# Side-chain chemistry of a minibinder against a fibulin Ig-like domain

A site built mainly from β-strands poses a mixed chemical problem. Its exposed backbone needs hydrogen-bond partners, while its side chains place oily and aromatic patches next to charged groups. The target here is such a site, on a fibulin C-terminal Ig-like domain-containing protein from Rhabditomorpha, and the binder is a 68-residue minibinder. All structures and outcomes below come from computed predictions, and no affinity has been measured.

Target sequence: MFSNIQDGYSCIKVCNNEDARCLGNHTKEILYQFRALPSTSFVKYPIEVSRIRTHMDTPFSVDYSLDTIGMRYFIVEQDRNIGIVKLAKPLAGPTTQRIRVNIHTKSRTGVILAYNVAIIEVHVSRYYF

Starting binder: GIEIEIEPPDDENVVEVRVRVAPNDDGGEPRVEIEILLSLKFPDAEEILDMQLRRARRAIEEAKRKLN

Modelled complex:
Amino acid sequence: MFSNIQDGYSCIKVCNNEDARCLGNHTKEILYQFRALPSTSFVKYPIEVSRIRTHMDTPFSVDYSLDTIGMRYFIVEQDRNIGIVKLAKPLAGPTTQRIRVNIHTKSRTGVILAYNVAIIEVHVSRYYF
Amino acid sequence: GIEIEIEPPDDENVVEVRVRVAPNDDGGEPRVEIEILLSLKFPDAEEILDMQLRRARRAIEEAKRKLN
């Protein structure tokens, strides 16, 4: 009945995960990273591309996820409040891959409190080095 | 509050542009911060950086529209 009632900790807004406009109300900043990688013919261990830290002053949790296109060659691993985007499959350039990282900050009960986006564009060199 | 940060790479072989576009507290023009890291060890570093800068400019214009 009153999902927006403040409990003295924060104002809680409940959004459908598919409602980008509702979720985007918590976005204060837009972050872009344009990163270069060499061509890769073999991936034994996923190669770190980006580290995205969420700074919070309360004990909320954070979840990092990639869009479907980003998951074609990349994965995201999480170390507490850091999302680590890694190349998980061989990728030979010249090519550009655009990765959308969705960042959901959640309360202890799992209610989504904020939604942020980082856009990572990986420019893969035609050279192997 | 909640603040998101893309951390600088720990790798010396880097060609990277990072952009932060944030709303101004006074409702003026959004703030734009740009950081460029360049290692010339990439054989095509200059070509890649030029492409990155062109795409960063487009991204900044798009971001300003979304924040206004």

The binder's first strand pairs with the target backbone from R51 to H55, and its second strand pairs with the target from I30 to A36. A binder loop reaches target P38 and F129, and a helix lies across target Y32, F34 and H123. Each trial modifies the best design so far and is compared with it. Replacements always refer to the binder.

## 1. E7W+A22V

E7, just past the first strand, pairs its backbone with target R51, lies against R51 and R53, and forms a salt bridge with R53. A22, on the second strand, touches target E29.

The E7W+A22V variant is predicted to bind less well and is dropped. W7 keeps the backbone pairing, adds a backbone hydrogen bond to target S50 and spreads over R51, I52 and R53, while V22 still touches E29. Binder E5 takes over the salt bridge but loses its hydrogen bond to target H55. Removing an acid from beside the arginines may be costly, though either replacement could be responsible.

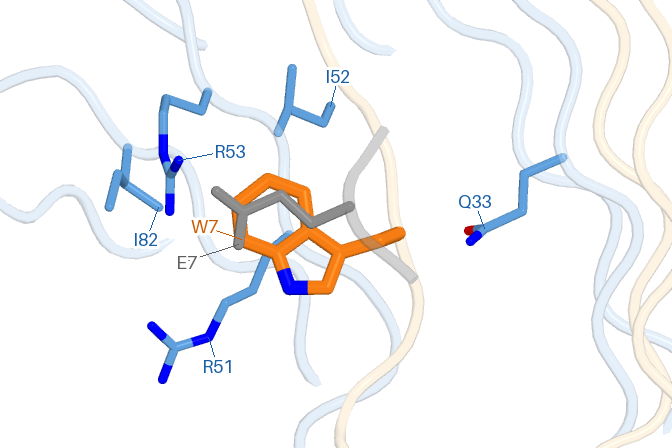
E7W near target R51, I52 and R53, with the old side chain in gray, the new one in orange and target residues in blue. Only one of the repeated predictions is pictured each time, with dashes for its possible hydrogen bonds; only those that persist from model to model count as bonds in the text.

## 2. E3H

E3, on the first strand, meets target H55 through backbone hydrogen bonding alone.

The computed verdict on E3H is a gain, and it becomes the best design so far. H3 keeps the pairing and also rests against H55, and a salt bridge appears between binder E62 and target R98. An imidazole ring offers a flat, polar face to the target histidine, which may suit it better than a flexible carboxylate does.

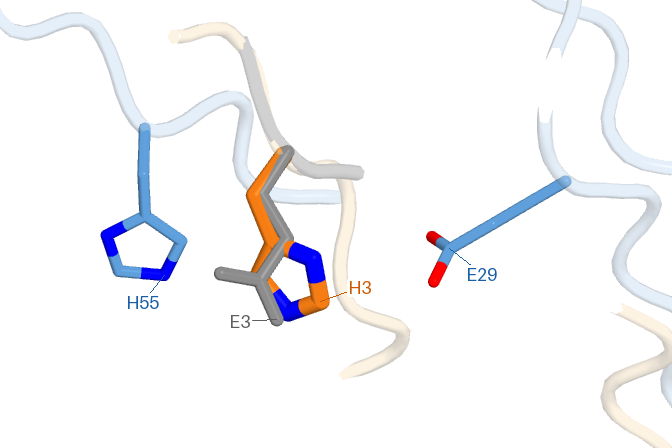
E3H with target E29 and H55.

## 3. I2D

I2, in the binder's N-terminal loop, lies against target T105.

In silico, I2D should lower affinity, so I2 stays. D2 touches target M56 and hydrogen-bonds to the backbone of D57, while binder G1 loses its backbone pairing with D57. The new carboxylate sits close to that of target D57, and repulsion probably combines with the lost nonpolar contact to outweigh the new bond.

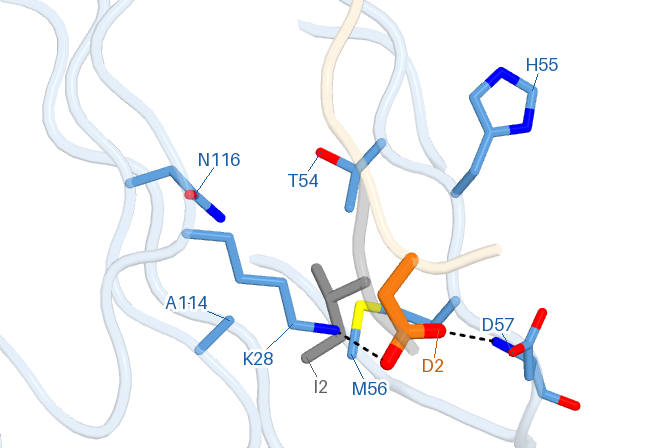
I2D among target T54, H55, M56 and D57.

## 4. E16Y+F42V

E16, on the second strand, hydrogen-bonds to target Q33 and lies against Q33 and R35. F42, in a loop, covers target A36, L37, P38 and F129.

E16Y+F42V leaves a binder that is predicted to be weaker, and neither replacement is kept. Y16 touches only Q33, without the hydrogen bond, and V42 reaches only F129. Binder H3 and E5 also lose their side-chain contacts with target H55. The lost polar pairing at position 16 is a plausible cause, but it cannot be separated from the change in the loop.

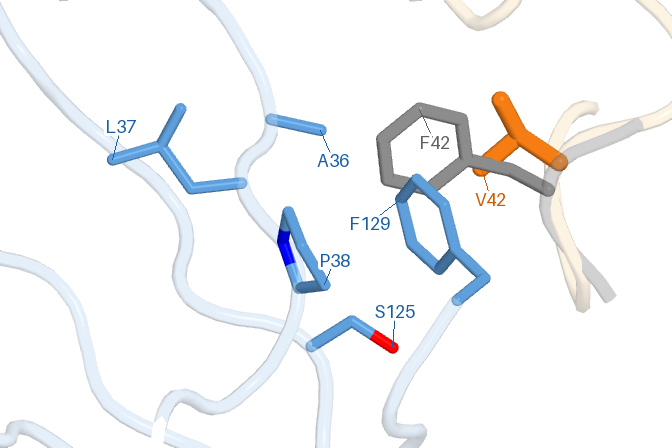
F42V beside target A36, L37, P38 and F129.

## 5. E7D+V17A

In the best design so far, E7 lies against target R51 and R53 and forms salt bridges with both. V17, on the second strand, pairs its backbone with target F34 and touches that residue.

The E7D+V17A variant is expected to bind far less well and is discarded. The shorter D7 keeps its salt bridge with R53, but loses the one with R51 and no longer rests against R53. A17 retains both kinds of contact with F34. Alanine buries less surface than valine and favors strands less, so a weakened strand may add to the acid's shorter reach.

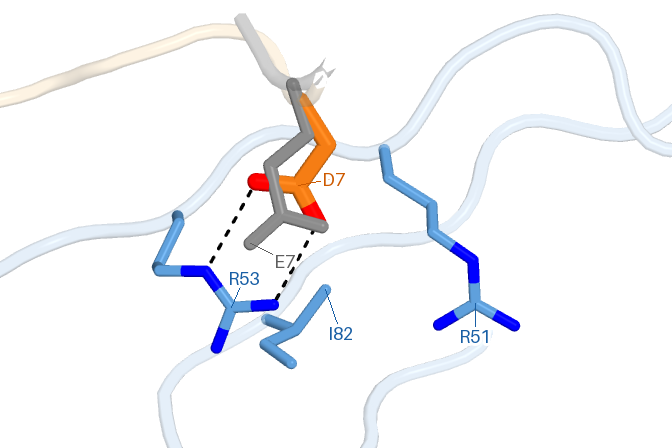
E7D with target R51 and R53.

## 6. E16V+F42L

E16 supplies a hydrogen bond to target Q33 and contact with R35, while F42 spans target A36, L37, P38 and F129.

The computed verdict on E16V+F42L is a large loss, and the pair is set aside. V16 has no lasting contact with the target, L42 touches P38 and S125, and the binder adopts a different pose. Valine cannot hydrogen-bond through its side chain, which again suggests a role for E16. With both positions changed and the binder repositioned, that remains an inference.

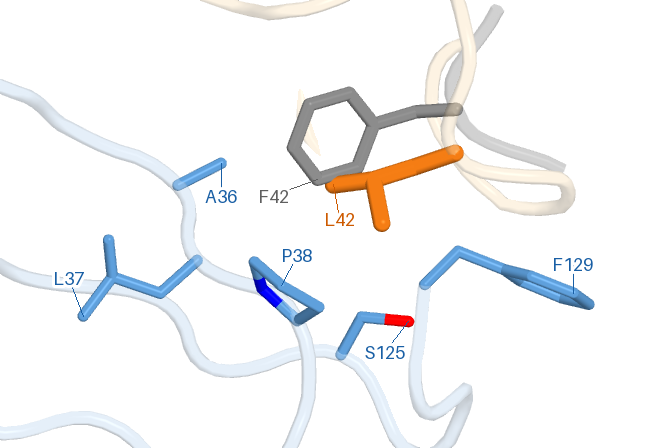
F42L near target A36, L37, P38, S125 and F129.

## 7. A56L

A56, in the helix, sits against target F34.

In silico, A56L should lower affinity sharply, so the alanine stays. Although larger, L56 hardly contacts F34. Contacts shift at both ends of the binder, with G1 losing its bonds to target D57 and L67 meeting target K28. The likely explanation is that the helix has room for only a small side chain here, and leucine disturbs its seating.

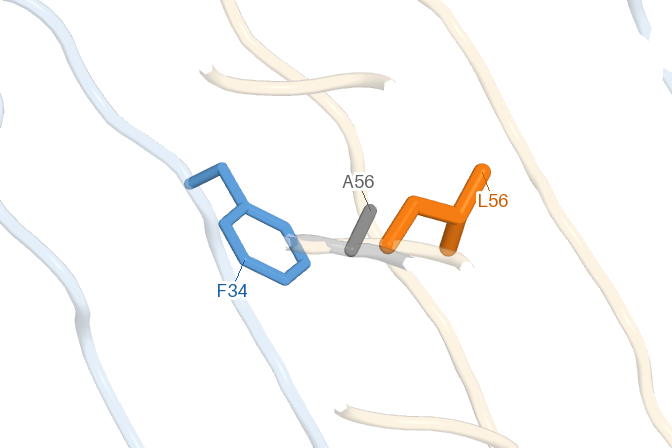
A56L next to target F34.

## 8. F42M+A59V

F42 rests on target A36, L37, P38 and F129. A59, in the helix, touches target Y32.

F42M+A59V leaves the binder weaker in the prediction and is not carried forward. M42 retains only A36 and F129, V59 still touches Y32, and binder R55 comes close to the like charge of target R98. Valine is bulkier than alanine and less suited to a helix, so it may nudge the helix out of place. The trial isolates neither replacement.

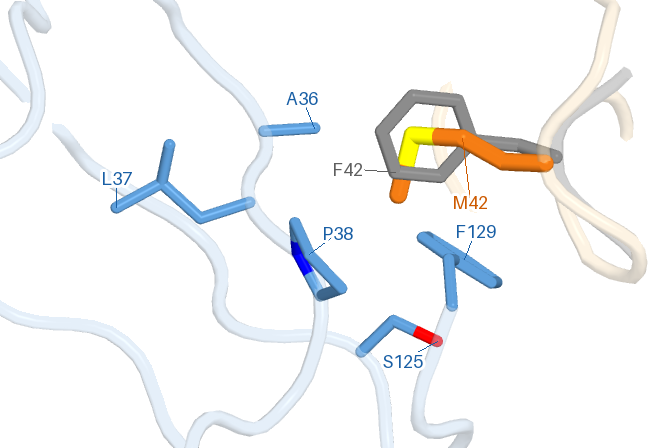
F42M beside target A36, L37, P38 and F129.

## 9. H3L

H3 pairs its backbone with target H55 and also rests against it.

The H3L variant is predicted to bind less well, so histidine is retained. L3 keeps only the backbone pairing, and binder E5 loses its hydrogen bond to H55. Since both glutamate and leucine trail histidine, the advantage seems to come from the polar ring rather than simply from removing a charge.

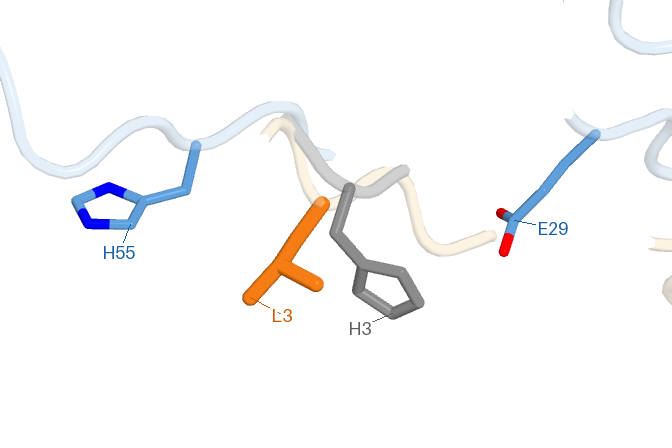
H3L with target E29 and H55.

## 10. Q52N

Q52, in the helix, lies against target F34 and hydrogen-bonds to its backbone.

The computed verdict on Q52N is neutral, and the best design so far is unchanged. N52 preserves both interactions, which may explain why the shorter amide is tolerated. Nearby, binder V15 loses its pairing with target A36, and F42 loses touch with target L37 and P38, at no evident net cost.

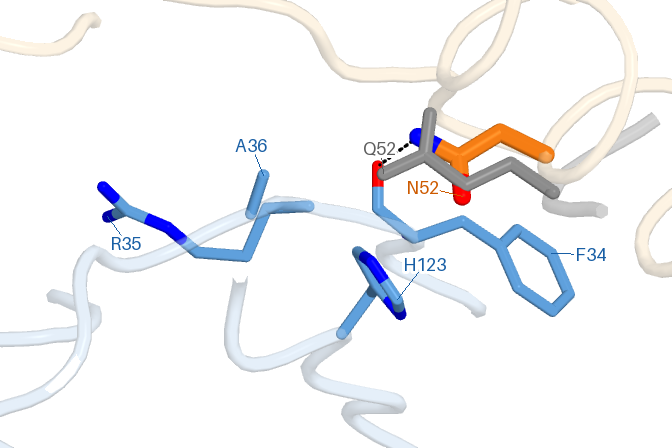
Q52N near target F34, R35, A36 and H123.

## 11. A22S+Q52F

A22 touches target E29, and Q52 rests on target F34 while hydrogen-bonding to its backbone.

In silico, A22S+Q52F should raise affinity, and both replacements join the best design so far. S22 adds a hydrogen bond to E29. F52 gives up the amide's bond but covers target F34, R35, A36 and H123. A hydroxyl suits an acidic neighbor, and an aromatic ring suits this broad patch, so either or both may contribute. Binder G1 loses its bonds to target D57, suggesting that they are dispensable.

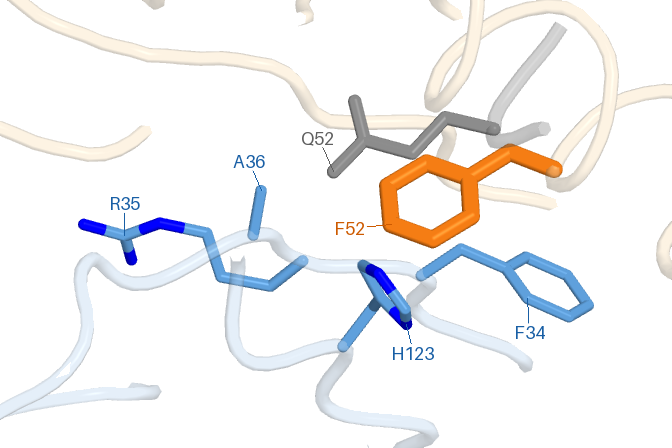
Q52F near target F34, R35, A36 and H123.

## 12. E5Y+R55F

E5, on the first strand, pairs its backbone with target R53. R55, in the helix, lies against target F34 and forms a salt bridge with target E121.

E5Y+R55F leaves a binder predicted to be much weaker, and both are dropped. Y5 adds side-chain contact with R53, and F55 still touches F34 but cannot pair with E121. Binder E7 also loses its salt bridge with target R51. Aromatic contact apparently fails to make up for the lost charge pairing, although the share of each replacement is unknown.

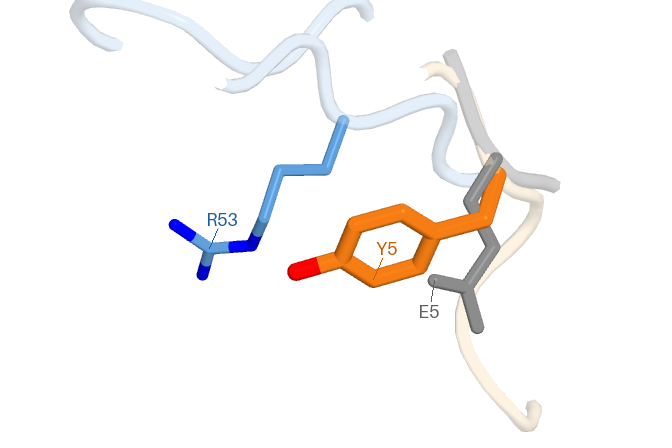
E5Y beside target R53.

## 13. I4V

I4, on the first strand, nestles among target L31, T54, I103 and N116.

The I4V variant is predicted to bind about equally well, and I4 is retained. V4 no longer reaches I103 but keeps the other neighbors, and binder E16 gains a salt bridge with target R35. Valine preserves the β-branched shape that strands favor, and the missing methyl group seems to matter little.

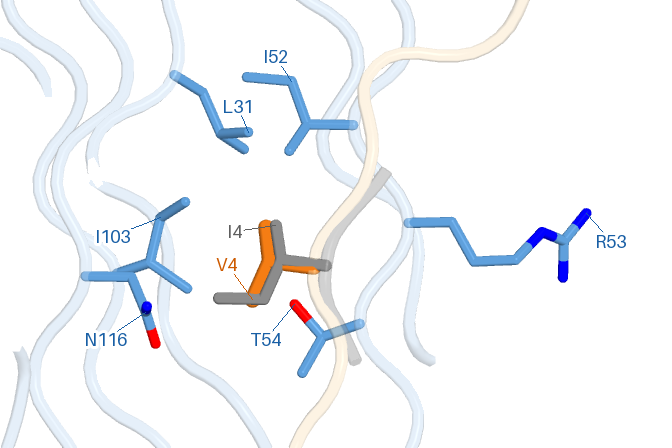
I4V among target L31, T54, I103 and N116.

## 14. F42E

In the best design so far, F42 contacts target A36, L37, S125 and F129.

The computed verdict on F42E is neutral, so F42 stays. E42 makes no persistent target contact, and binder P43 comes away from target Y127 and F129, while binder E62 gains a salt bridge with target R98. The loop's contacts therefore look expendable in this design. That casts suspicion on the partner replacements in trials 4, 6 and 8, though those designs lacked F52, which also covers target A36.

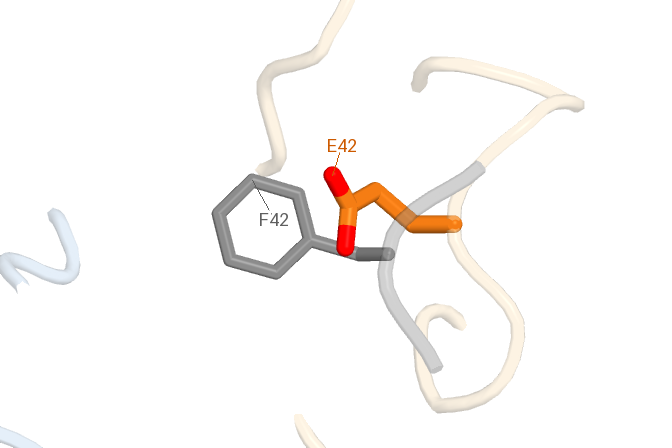
F42E, with the old binder laid onto the new pose and no target residue close enough to be drawn.

## 15. I4T

I4 lies against target L31, T54, I103 and N116.

In silico, I4T should leave affinity about the same, and it is not adopted. T4 touches only L31, and elsewhere binder D44 loses its hydrogen bond to target S125. Isoleucine, valine and threonine are all β-branched, so supporting the strand may matter more here than filling the pocket.

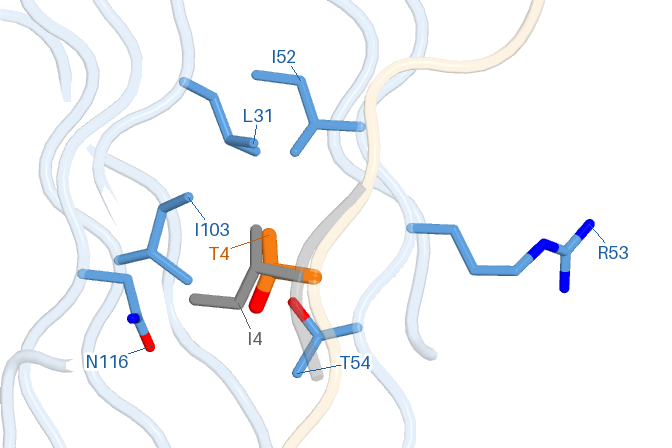
I4T among target L31, T54, I103 and N116.

## 16. I48L

I48, in the helix, touches target A36 and H123.

I48L leaves the binder stronger in the prediction and becomes the best design so far. L48 touches only H123, binder D44 loses its contacts with target S125 and Y127, and binder E16 comes away from target R35. The contacts do not explain the gain. Leucine favors helices more than isoleucine does, which could help.

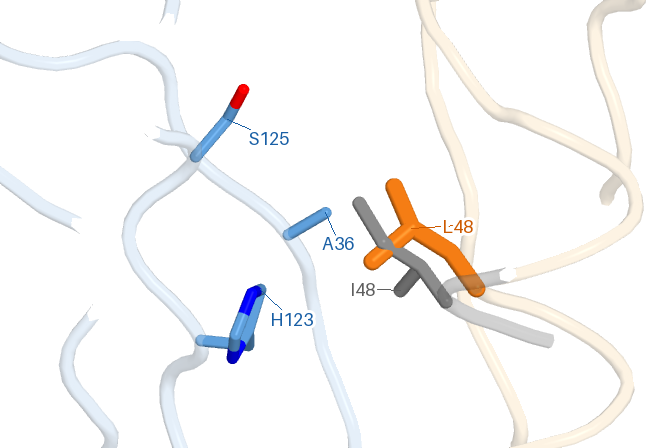
I48L near target A36, H123 and S125.

## 17. P23D

P23, in the loop after the second strand, rests against target K28.

The P23D variant is expected to bind far less well and is discarded. D23 forms no stable target contact, even though an acid might pair with a lysine, and the binder takes a different pose. Proline restricts the backbone, so it may hold this loop in a shape that supports the strand pairing.

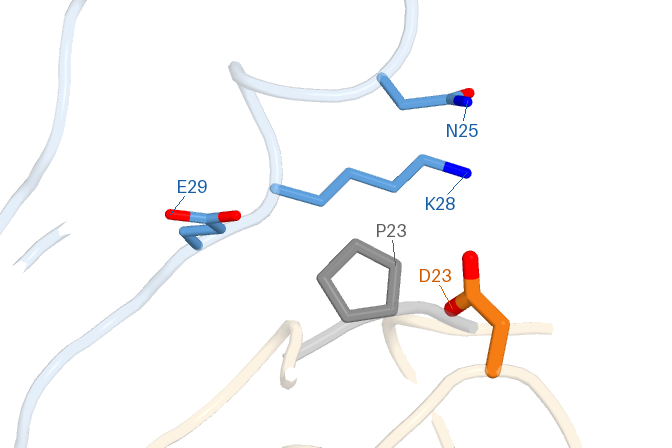
P23D with target N25, K28 and E29.

## The resulting design

The best design overall comes from trial 16 and carries E3H+A22S+I48L+Q52F. It is predicted to bind far better than the starting design, and its interface is modelled with confidence.

Final binder: GIHIEIEPPDDENVVEVRVRVSPNDDGGEPRVEIEILLSLKFPDAEELLDMFLRRARRAIEEAKRKLN

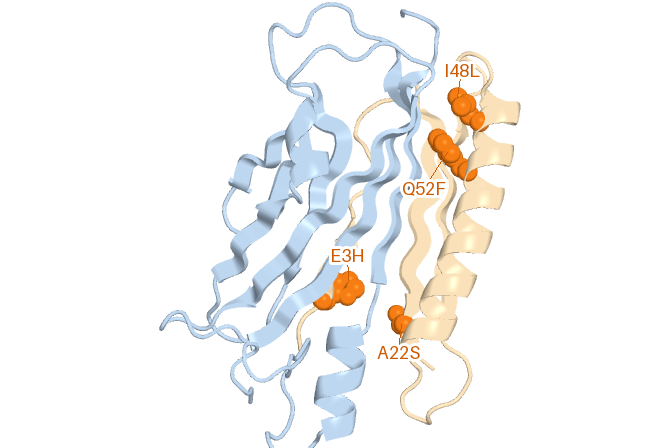
The final complex, with the target in pale blue, the binder in pale orange and side chains that differ from the start as orange spheres.

## What this target wants from a binder

The predictions favor backbone pairing along both target strands, through binder positions 3, 5 and 7 on one side and 15, 17, 19 and 21 on the other. They prefer histidine at 3, beside target H55, and proline at 23, beside target K28. In the helix, they favor a small residue at 56 against target F34, and leucine over isoleucine at 48.

Evidence from paired replacements is less certain. It supports serine at 22 for target E29 together with phenylalanine at 52 over target F34 to A36 and H123. It also favors keeping binder E7 for target R51 and R53, E16 for target Q33 and R55 for target E121, along with E5, V17 and A59. Position 4 tolerates smaller β-branched residues, and position 42 can give up its ring once F52 is present.

The predictions argue against an acid at position 2 near target D57, extra bulk at 56, aspartate in place of P23, and trading the binder's charge pairs for aromatic contact.